Engineer: The target is a Bhargavaea protein containing a regulator of ribonuclease activity B domain: MFPNDDDGLVLQMLKDEGIDFSIPQPLDFAISCPDKRSAKKILKALKREGFTAEIEEDEGEWSCYAFVVTHLDYDTIVEIQERLHQLATPFDGQSDGWGVMVVPED

The starting antibody Fv is: VH: EVQLVESGGGLVQPGGSLRLSCAASEFTSSLRGMSWVRQAPGKGLEWVSVITRDGYTSYADSVKGRFTISRDSSKNTLYLQMNSLRAEDTAVYYCARAGVWYTIKYWGQGTLVTVSS VL: DIQMTQPPSPLFASVGDRVTITCRASQSIAYFLAWYQQKPGKAPKLLIYKASTLKSGVPSRFSGSGSETEFTLTISSLQPDDFATYYCQQTFVTPWTFGQGTKVEIK

This is the structural model for those sequences.
């Protein structure tokens, strides 16, 4: 039973596929960055806050990624996105969603 | 910018083995998944295998038990060990790196594997 | 496995045409849908991810729409550079299956 938004939709579909919500999963959170300088500052802010993170360039576009191992919990995922947004906005960055590369069960 | 360069393709007889390598110019970490995707001559794309950030692996049914994906983070290299090769494994093999939405943002140029007597 | 179905190839079109290519999933994949363009002898190139988000550097004449099971790639005014094969891919759950491809050819 999840809220009717993009985060809730993803969580409901993962639950319907039988993904184990009782264990932590490796989540990836994206942050869009206007340029390299912003991406580097955001990366530094994320690492200072304790996030595992990296930056990436693709055809002149810059992104920062945070990697968090945590439970598939709606409130937790929203809270992380809000915190990443707060850390990014001073440097003109924006939280840009999340995903999980879920390992198929045996 | 990420550049992916495959190598190790060639001609091999049925039942033979090959190991494909994929060198990455900027292998910032093992934090995101790497994949192999293949394309038989004149055919569509077929996903082959993935190794995830945490080291879990998954394979298409058509290659399960015969192919093994692995990586060596110290060399920024992804591998595909292909054993018991069959004619239907003939394809261009692409090394691929997924982004957050698990789409393939980075493709290598491919290496051709031909399995023929 | 989730099957992805595209219309039969080829799709014949002229420069300037509005071209639509559909992709149908055998079960809901929400918005976990990508579109790729491939030209002969080249690796595929990502055009659209998350069903409707245009990858940086892709011309604005490309757009994507749809959700759950039915998706559409649209080229608003076909250009000579757009004659290619287009693949959809679901990225919700492994195996991350591709559609069989739709080749856009000159009429």
């Amino acid at each position: 039973m999840f809220p009717n938004d993009d985060d809730g939709l993803v969580l409901q579909m993962l639950k319907d596929e039988g993904i184990d919500f009782s264990i932590p999963q490796p989540l990836d959170f994206a942050i869009s960055c206007p340029d390299k300088r912003s991406a580097k500052k955001i990366l530094k802010a994320l690492k200072r806050e304790g996030f595992t993170a990296e930056i990436e360039e693709d055809e002149g576009e810059w992104s920062c990624y945070a990697f968090v191992v945590t439970h598939l919990d709606y409130d937790t995922i929203v809270e992380i996105q809000e915190r990443l947004h707060q850390l990014a906005t001073p440097f003109d960055g924006q939280s840009d969603g999340w995903g999980v590369m879920v390992v198929p069960e045996d | 910018e990420v550049q992916l360069v495959e190598s190790g393709g060639g001609l091999v007889q049925p039942g033979g083995s090959l190991r494909l390598s994929c060198a990455a110019s900027e292998f910032t970490s093992s934090l995101r998944g790497m994949s192999w995707v293949r394309q038989a001559p004149g055919k569509g794309l077929e996903w082959v295998s993935v190794i995830t950030r945490d080291g879990y692996t998954s394979y298409a049914d058509s290659v399960k038990g015969r192919f093994t994906i692995s990586r060596d983070s110290s060399k920024n290299t992804l591998y595909l060990q292909m054993n018991s090769l069959r004619a239907e494994d003939t394809a261009v093999y692409y090394c691929a790196r997924a982004g957050v939405w698990y789409t393939i943002k980075y493709w290598g140029q491919g290496t051709l594997v031909t399995v023929s007597s | 496995d989730i099957q992805m179905t595209q219309p039969p190839s080829p799709l014949f079109a002229s420069v300037g045409d509005r071209v639509t290519i559909t992709c149908r999933a055998s079960q809901s994949i929400a918005y976990f849908l990508a579109w790729y363009q491939q030209k002969p002898g080249k690796a595929p190139k990502l055009l659209i991810y998350k069903a409707s988000t245009l990858k940086s550097g892709v011309p604005s004449r490309f757009s994507g729409s749809g959700s759950e099971t039915e998706f559409t790639l649209t080229i608003s005014s076909l250009q000579p550079d757009d004659f290619a094969t287009y693949y959809c891919q679901q990225t919700f759950v492994t195996p991350w299956t591709f559609g069989q491809g739709t080749k856009v050819e000159i009429k």

Where does it sit?

Analyst: The heavy chain (HC) covers acidic strands bearing Asp28, Glu54 and Glu56, plus the Met101 loop. The light chain (LC) meets the helix carrying Val10, Met13 and Glu17. Numbering is sequential along each chain, and residues without HC or LC are the target's. All structures and outcomes here are computed, with no experimental confirmation.

Engineer: What does HC Thr28Lys with LC Ile29Leu/Phe92Leu do?

Analyst: Predicted binding is essentially unchanged. HC position 28 loses its hydrogen bond to Glu54, and the smaller LC Leu92 gives up packing against Met13 and Glu17. LC position 29 only grazes Met13 either way. Those lost contacts seem dispensable.

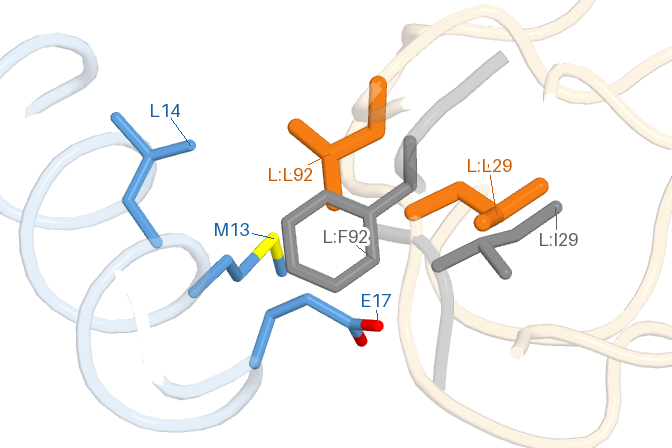
LC Phe92Leu and Ile29Leu near target Met13, Leu14 and Glu17, with old side chains gray, new ones orange and target residues blue. Each close-up shows one of several predicted models, with close polar atoms joined by dashes; the description keeps to bonds found in a majority of the models.

Engineer: And LC Tyr31Phe/Val93Ile/Thr94Val?

Analyst: Predicted affinity holds level. LC Phe31 keeps the tyrosine's contacts with Asp6, Leu9 and Val10, suggesting the hydroxyl matters little. LC Ile93 reaches Glu17 and Pro104, while LC position 94 still just brushes Pro104.

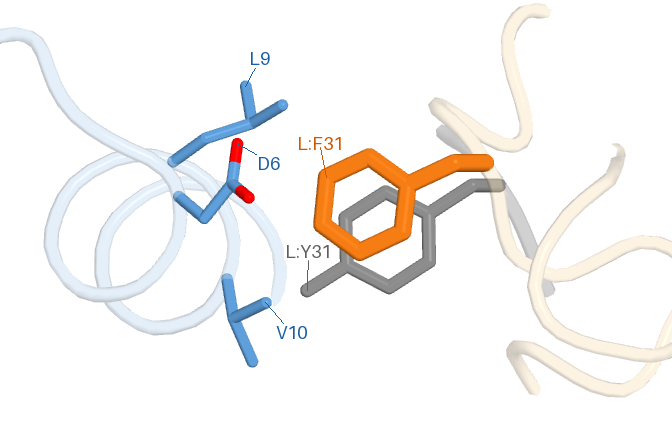
LC Tyr31Phe beside target Asp6, Leu9 and Val10.

Engineer: What about HC Arg32Lys/Thr52Leu with LC Phe32Ala?

Analyst: Predicted affinity falls sharply, and no reliable binding arrangement emerges. In the parent sequence, HC Arg32 pairs with Glu56 and lies against Tyr65 and Phe67, HC Thr52 touches Met101 and Val103, and LC Phe32 covers Val10. Any of these changes could be responsible.

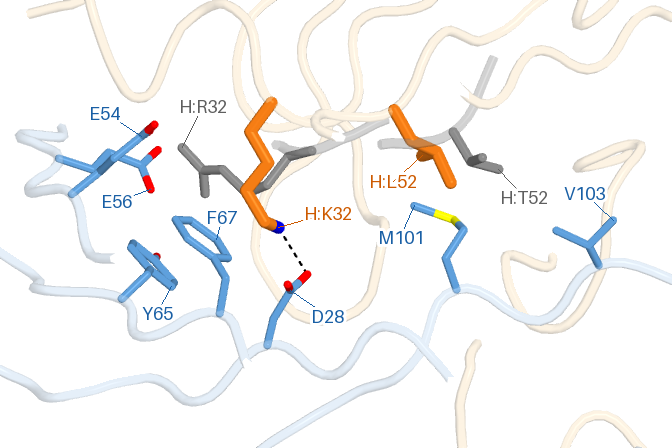
HC Arg32Lys and Thr52Leu with target Glu56, Tyr65, Phe67, Met101 and Val103.

Engineer: How does HC Arg53Asn with LC Tyr31Leu/Ser56Gly fare?

Analyst: Predicted binding is greatly reduced, and the placement becomes uncertain. Neutral asparagine cannot reproduce the salt bridge from HC Arg53 to Asp28, a plausible cause. But the LC also loses a ring against the helix and a side chain against Glu61.

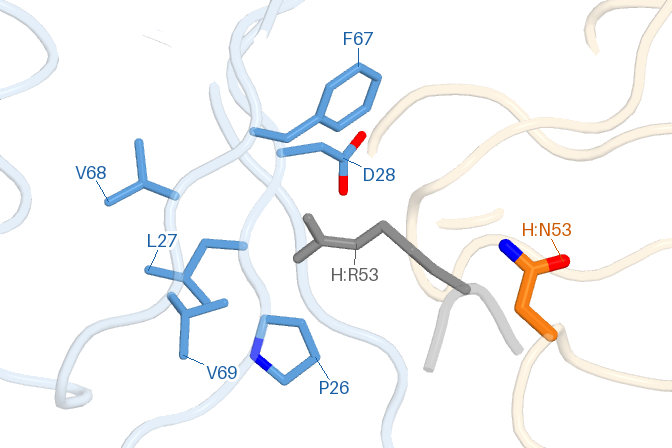
HC Arg53Asn near target Pro26, Asp28 and Phe67.

Engineer: And LC Ser56Ala/Val93Ala?

Analyst: The modelled interaction stays about the same. LC Ala56 still touches Glu61, and LC position 93 trades a glancing contact with Glu17 for one with Val102. Both positions appear to tolerate alanine.

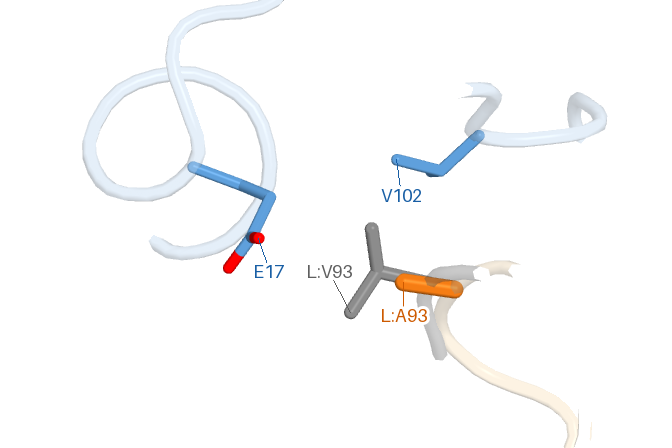
LC Val93Ala with target Glu17 and Val102.

Engineer: What does HC Thr52Asp do?

Analyst: Predicted affinity rises, making this the parent sequence. The CDR-H2 aspartate keeps Met101 but loses Val103, and nearby HC Val50 now meets Met101. The loop may settle better, though with no new salt bridge the contacts don't clearly explain the gain.

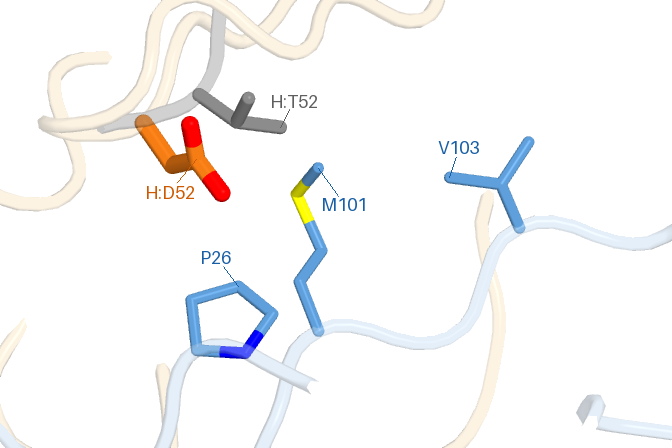
HC Thr52Asp near target Pro26, Met101 and Val103.

Engineer: Next, HC Val100Ile with LC Ala30Leu/Thr94Val?

Analyst: Predicted binding is improved, and all three carry forward. HC Ile100 keeps Asp28, Ala30, Tyr65 and Trp98 but loses Phe29. LC Leu30 adds Val10 to Leu9 and Met13. LC Val94 retains a backbone hydrogen bond with Val102 and gains Met101 and Val103. Fuller nonpolar packing probably helps, though no single change can claim it.

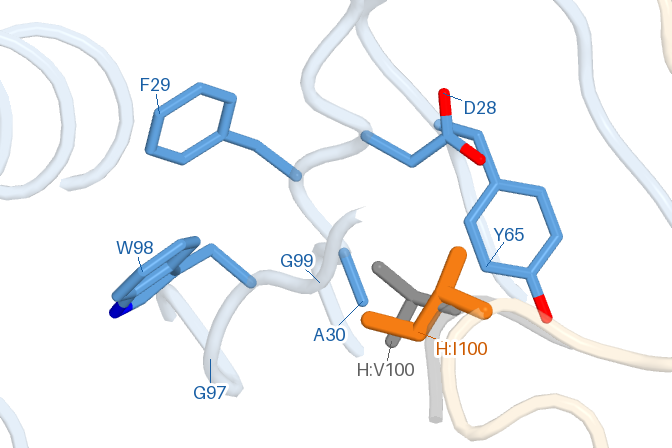
HC Val100Ile among target Asp28, Phe29, Ala30, Tyr65 and Trp98.

Engineer: What about HC Asp52Ala/Tyr102His?

Analyst: It is predicted to bind far more weakly. HC Ala52 still touches Met101. In CDR-H3, HC His102 stops packing against Val100, and the backbone partner for its hydrogen bond switches from Met101 to Val100. HC Arg97 also loses its salt bridge to Glu54.

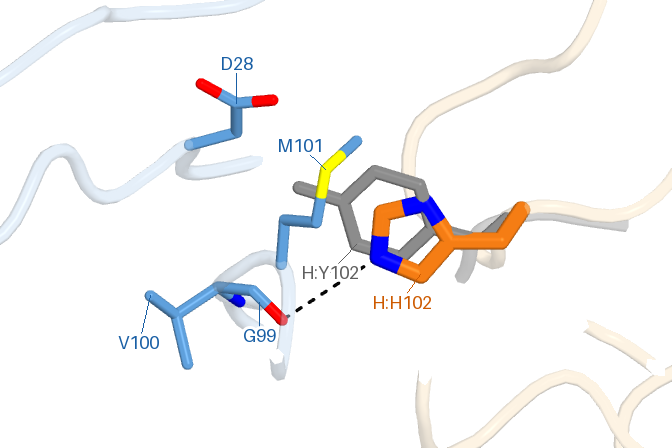
HC Tyr102His beside target Gly99, Val100 and Met101.

Engineer: And HC Trp101Phe?

Analyst: The modelled interaction gets weaker. The CDR-H3 tryptophan rests on Gly97, whereas phenylalanine only skims Asp96 and Trp98. The smaller ring probably fills this spot less well, and a new salt bridge from LC Lys50 to Asp96 doesn't compensate.

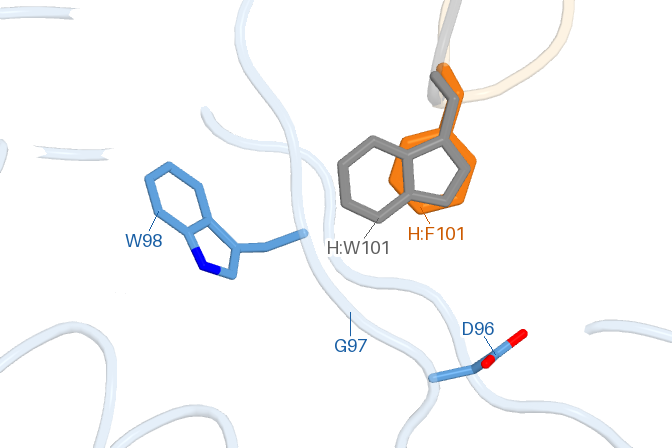
HC Trp101Phe near target Asp96, Gly97 and Trp98.

Engineer: How about HC Tyr102Gly with LC Phe32Tyr?

Analyst: Predicted affinity falls steeply. Glycine gives up the hold on Val100 and Met101, and the antibody shifts on the target. LC Tyr32 still covers Val10, so the missing HC ring is the likelier cause.

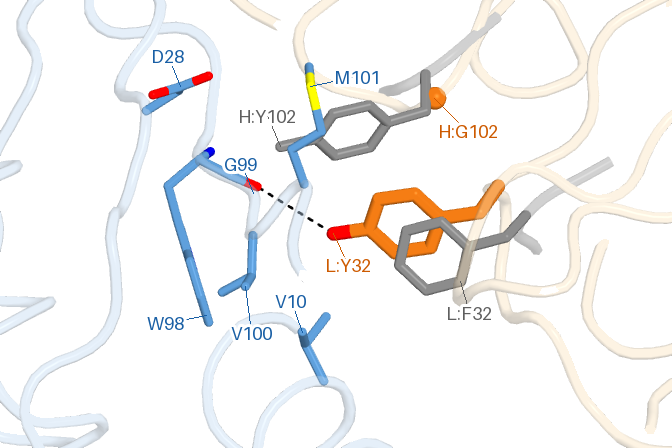
HC Tyr102Gly and LC Phe32Tyr with target Val10, Val100 and Met101.

Engineer: What does HC Tyr102His do alone?

Analyst: Predicted binding is strongly reduced, so histidine needs no help from HC Asp52Ala to hurt. It again bonds to the Val100 backbone and packs only against Met101, while HC Trp101 loses Gly97. A smaller, more polar ring may support CDR-H3 less well.

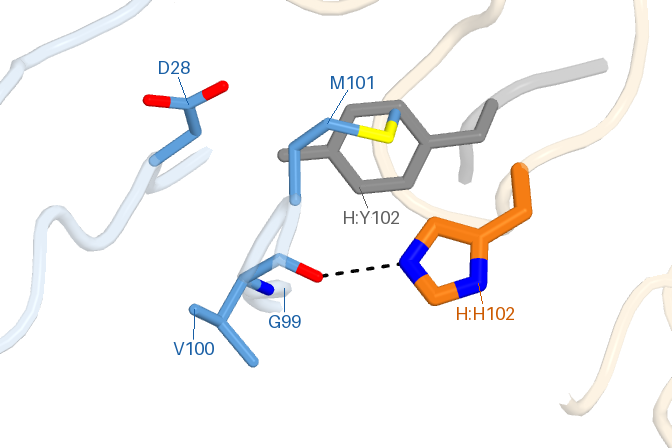
HC Tyr102His near target Asp28, Val100 and Met101.

Engineer: And within HC Thr28Asp/Asp54Glu/Tyr102His?

Analyst: Predicted binding is about unchanged, so the parent sequence stays. HC Asp28 gains a backbone-mediated hydrogen bond with Glu54, the longer HC Glu54 reaches Pro26, and HC Leu31 meets Thr52 and Phe67. HC His102 now packs against both Val100 and Met101. These contacts may offset the histidine's cost.

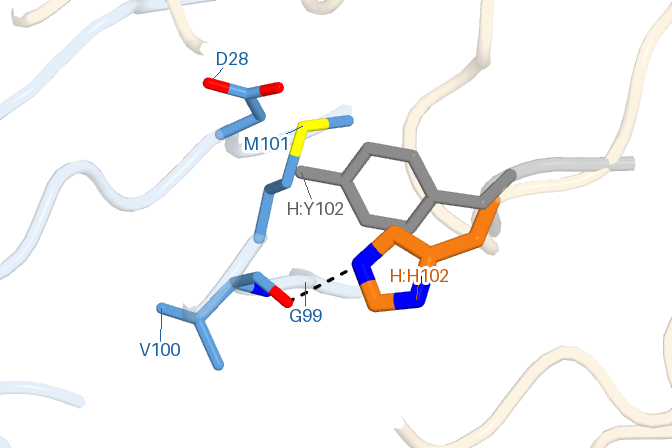
HC Tyr102His with target Gly99, Val100 and Met101.

Engineer: What about HC Thr28Asp/Tyr56Ile?

Analyst: This pair is expected to help, and joins the parent sequence. HC Ile56 keeps Val103 and adds Glu105. HC Asp28, where threonine had no stable contact, again bonds with Glu54, and HC Leu31 again meets Thr52 and Phe67. That repetition suggests the aspartate reseats CDR-H1, though neither change appears alone.

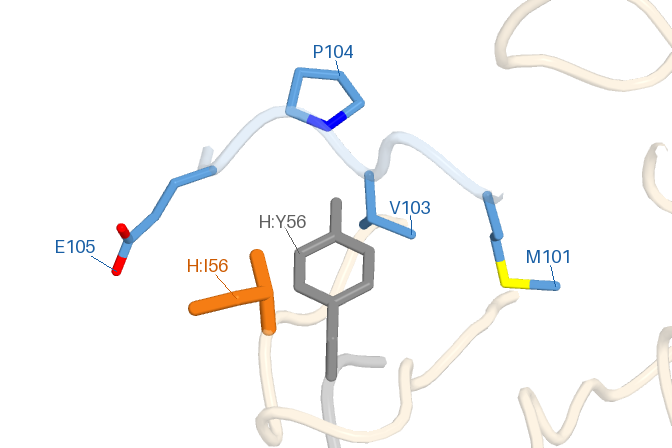
HC Tyr56Ile beside target Val103, Pro104 and Glu105.

Engineer: And HC Tyr102His with LC Val93Ile?

Analyst: Predicted affinity hardly moves. Tyrosine here touches only Met101, while histidine adds packing and a hydrogen bond at Val100. However, HC Trp101 loses Val10 and its bond to the Trp98 backbone. LC position 93 touches Glu17 either way.

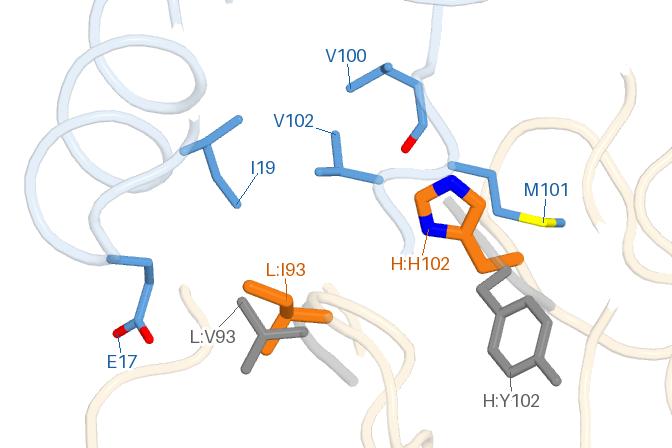
HC Tyr102His and LC Val93Ile with target Glu17, Val100 and Met101.

Engineer: How does HC Ser58Ala/Trp101Phe with LC Val93Ile fare?

Analyst: It is predicted to bind more weakly. HC Ala58 gains packing against Val103 and LC Ile93 adds Pro104, but HC Phe101 loses the tryptophan's hold on Val10, Trp98, Gly99 and Val100. Phenylalanine also lacks a ring NH for hydrogen bonding. Given its earlier result, it is the likely cause.

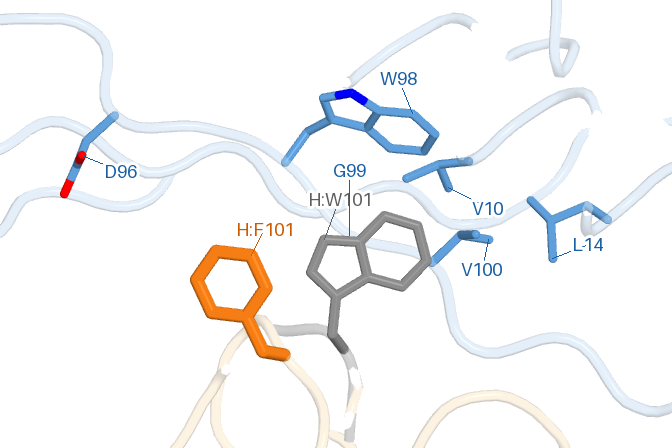
HC Trp101Phe near target Val10, Trp98, Gly99 and Val100.

Engineer: And HC Tyr102His alone on this parent sequence?

Analyst: Predicted affinity falls. Histidine hydrogen-bonds to the backbone of Val100 and Met101 and packs against both, yet HC Val50 and HC Asp52 lose Val103, and HC Ile56 loses Glu105. CDR-H2 may be loosening, but the contacts don't explain why adding LC Val93Ile erases the penalty.

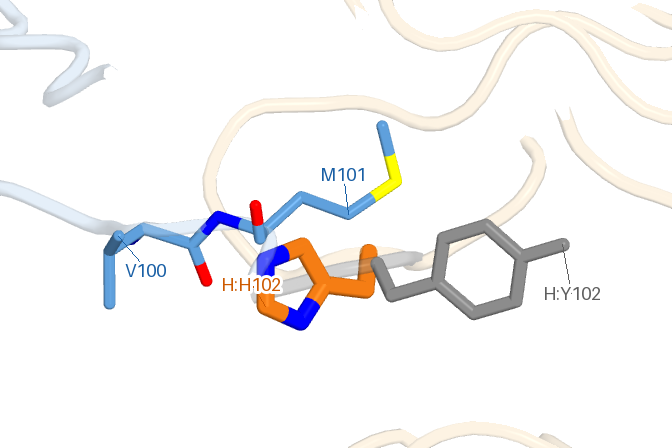
HC Tyr102His beside target Val100 and Met101.

Engineer: Which design comes out best?

Analyst: The one from round thirteen, carrying HC Thr28Asp/Thr52Asp/Tyr56Ile/Val100Ile and LC Ala30Leu/Thr94Val. It is predicted to bind much more tightly than the start, with a confidently modelled interface. Its sequence is: VH: EVQLVESGGGLVQPGGSLRLSCAASEFDSSLRGMSWVRQAPGKGLEWVSVIDRDGITSYADSVKGRFTISRDSSKNTLYLQMNSLRAEDTAVYYCARAGIWYTIKYWGQGTLVTVSS VL: DIQMTQPPSPLFASVGDRVTITCRASQSILYFLAWYQQKPGKAPKLLIYKASTLKSGVPSRFSGSGSETEFTLTISSLQPDDFATYYCQQTFVVPWTFGQGTKVEIK

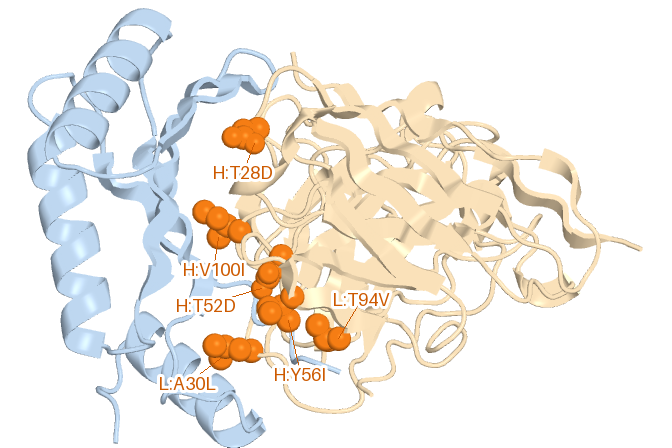
The final complex, target pale blue and binder pale orange, with side chains that differ from the start as orange spheres.

Engineer: So what does this target want?

Analyst: The predictions favor large aromatics against the stretch from Trp98 to Met101: HC Trp101 and HC Tyr102. Avoid phenylalanine at the first, and histidine or probably glycine at the second. Histidine hurts alone and at best breaks even in combination.

They also favor keeping positive charges facing the acidic strands: HC Arg53 at Asp28, and HC Arg32, Arg97 and Lys105 around Glu54, Glu56 and Asp58. That advice rests on contacts and combined changes, as does keeping LC Phe32 over Val10.

Around this core, HC Asp52 is the one isolated predicted gain, and HC Asp28 helps in combination, so an acidic target doesn't rule out acidic binder residues. The predictions also favor branched nonpolar side chains, supported only in groups: HC Ile100 at Tyr65, LC Leu30 at Met13, and HC Ile56 and LC Val94 along the loop around Val103.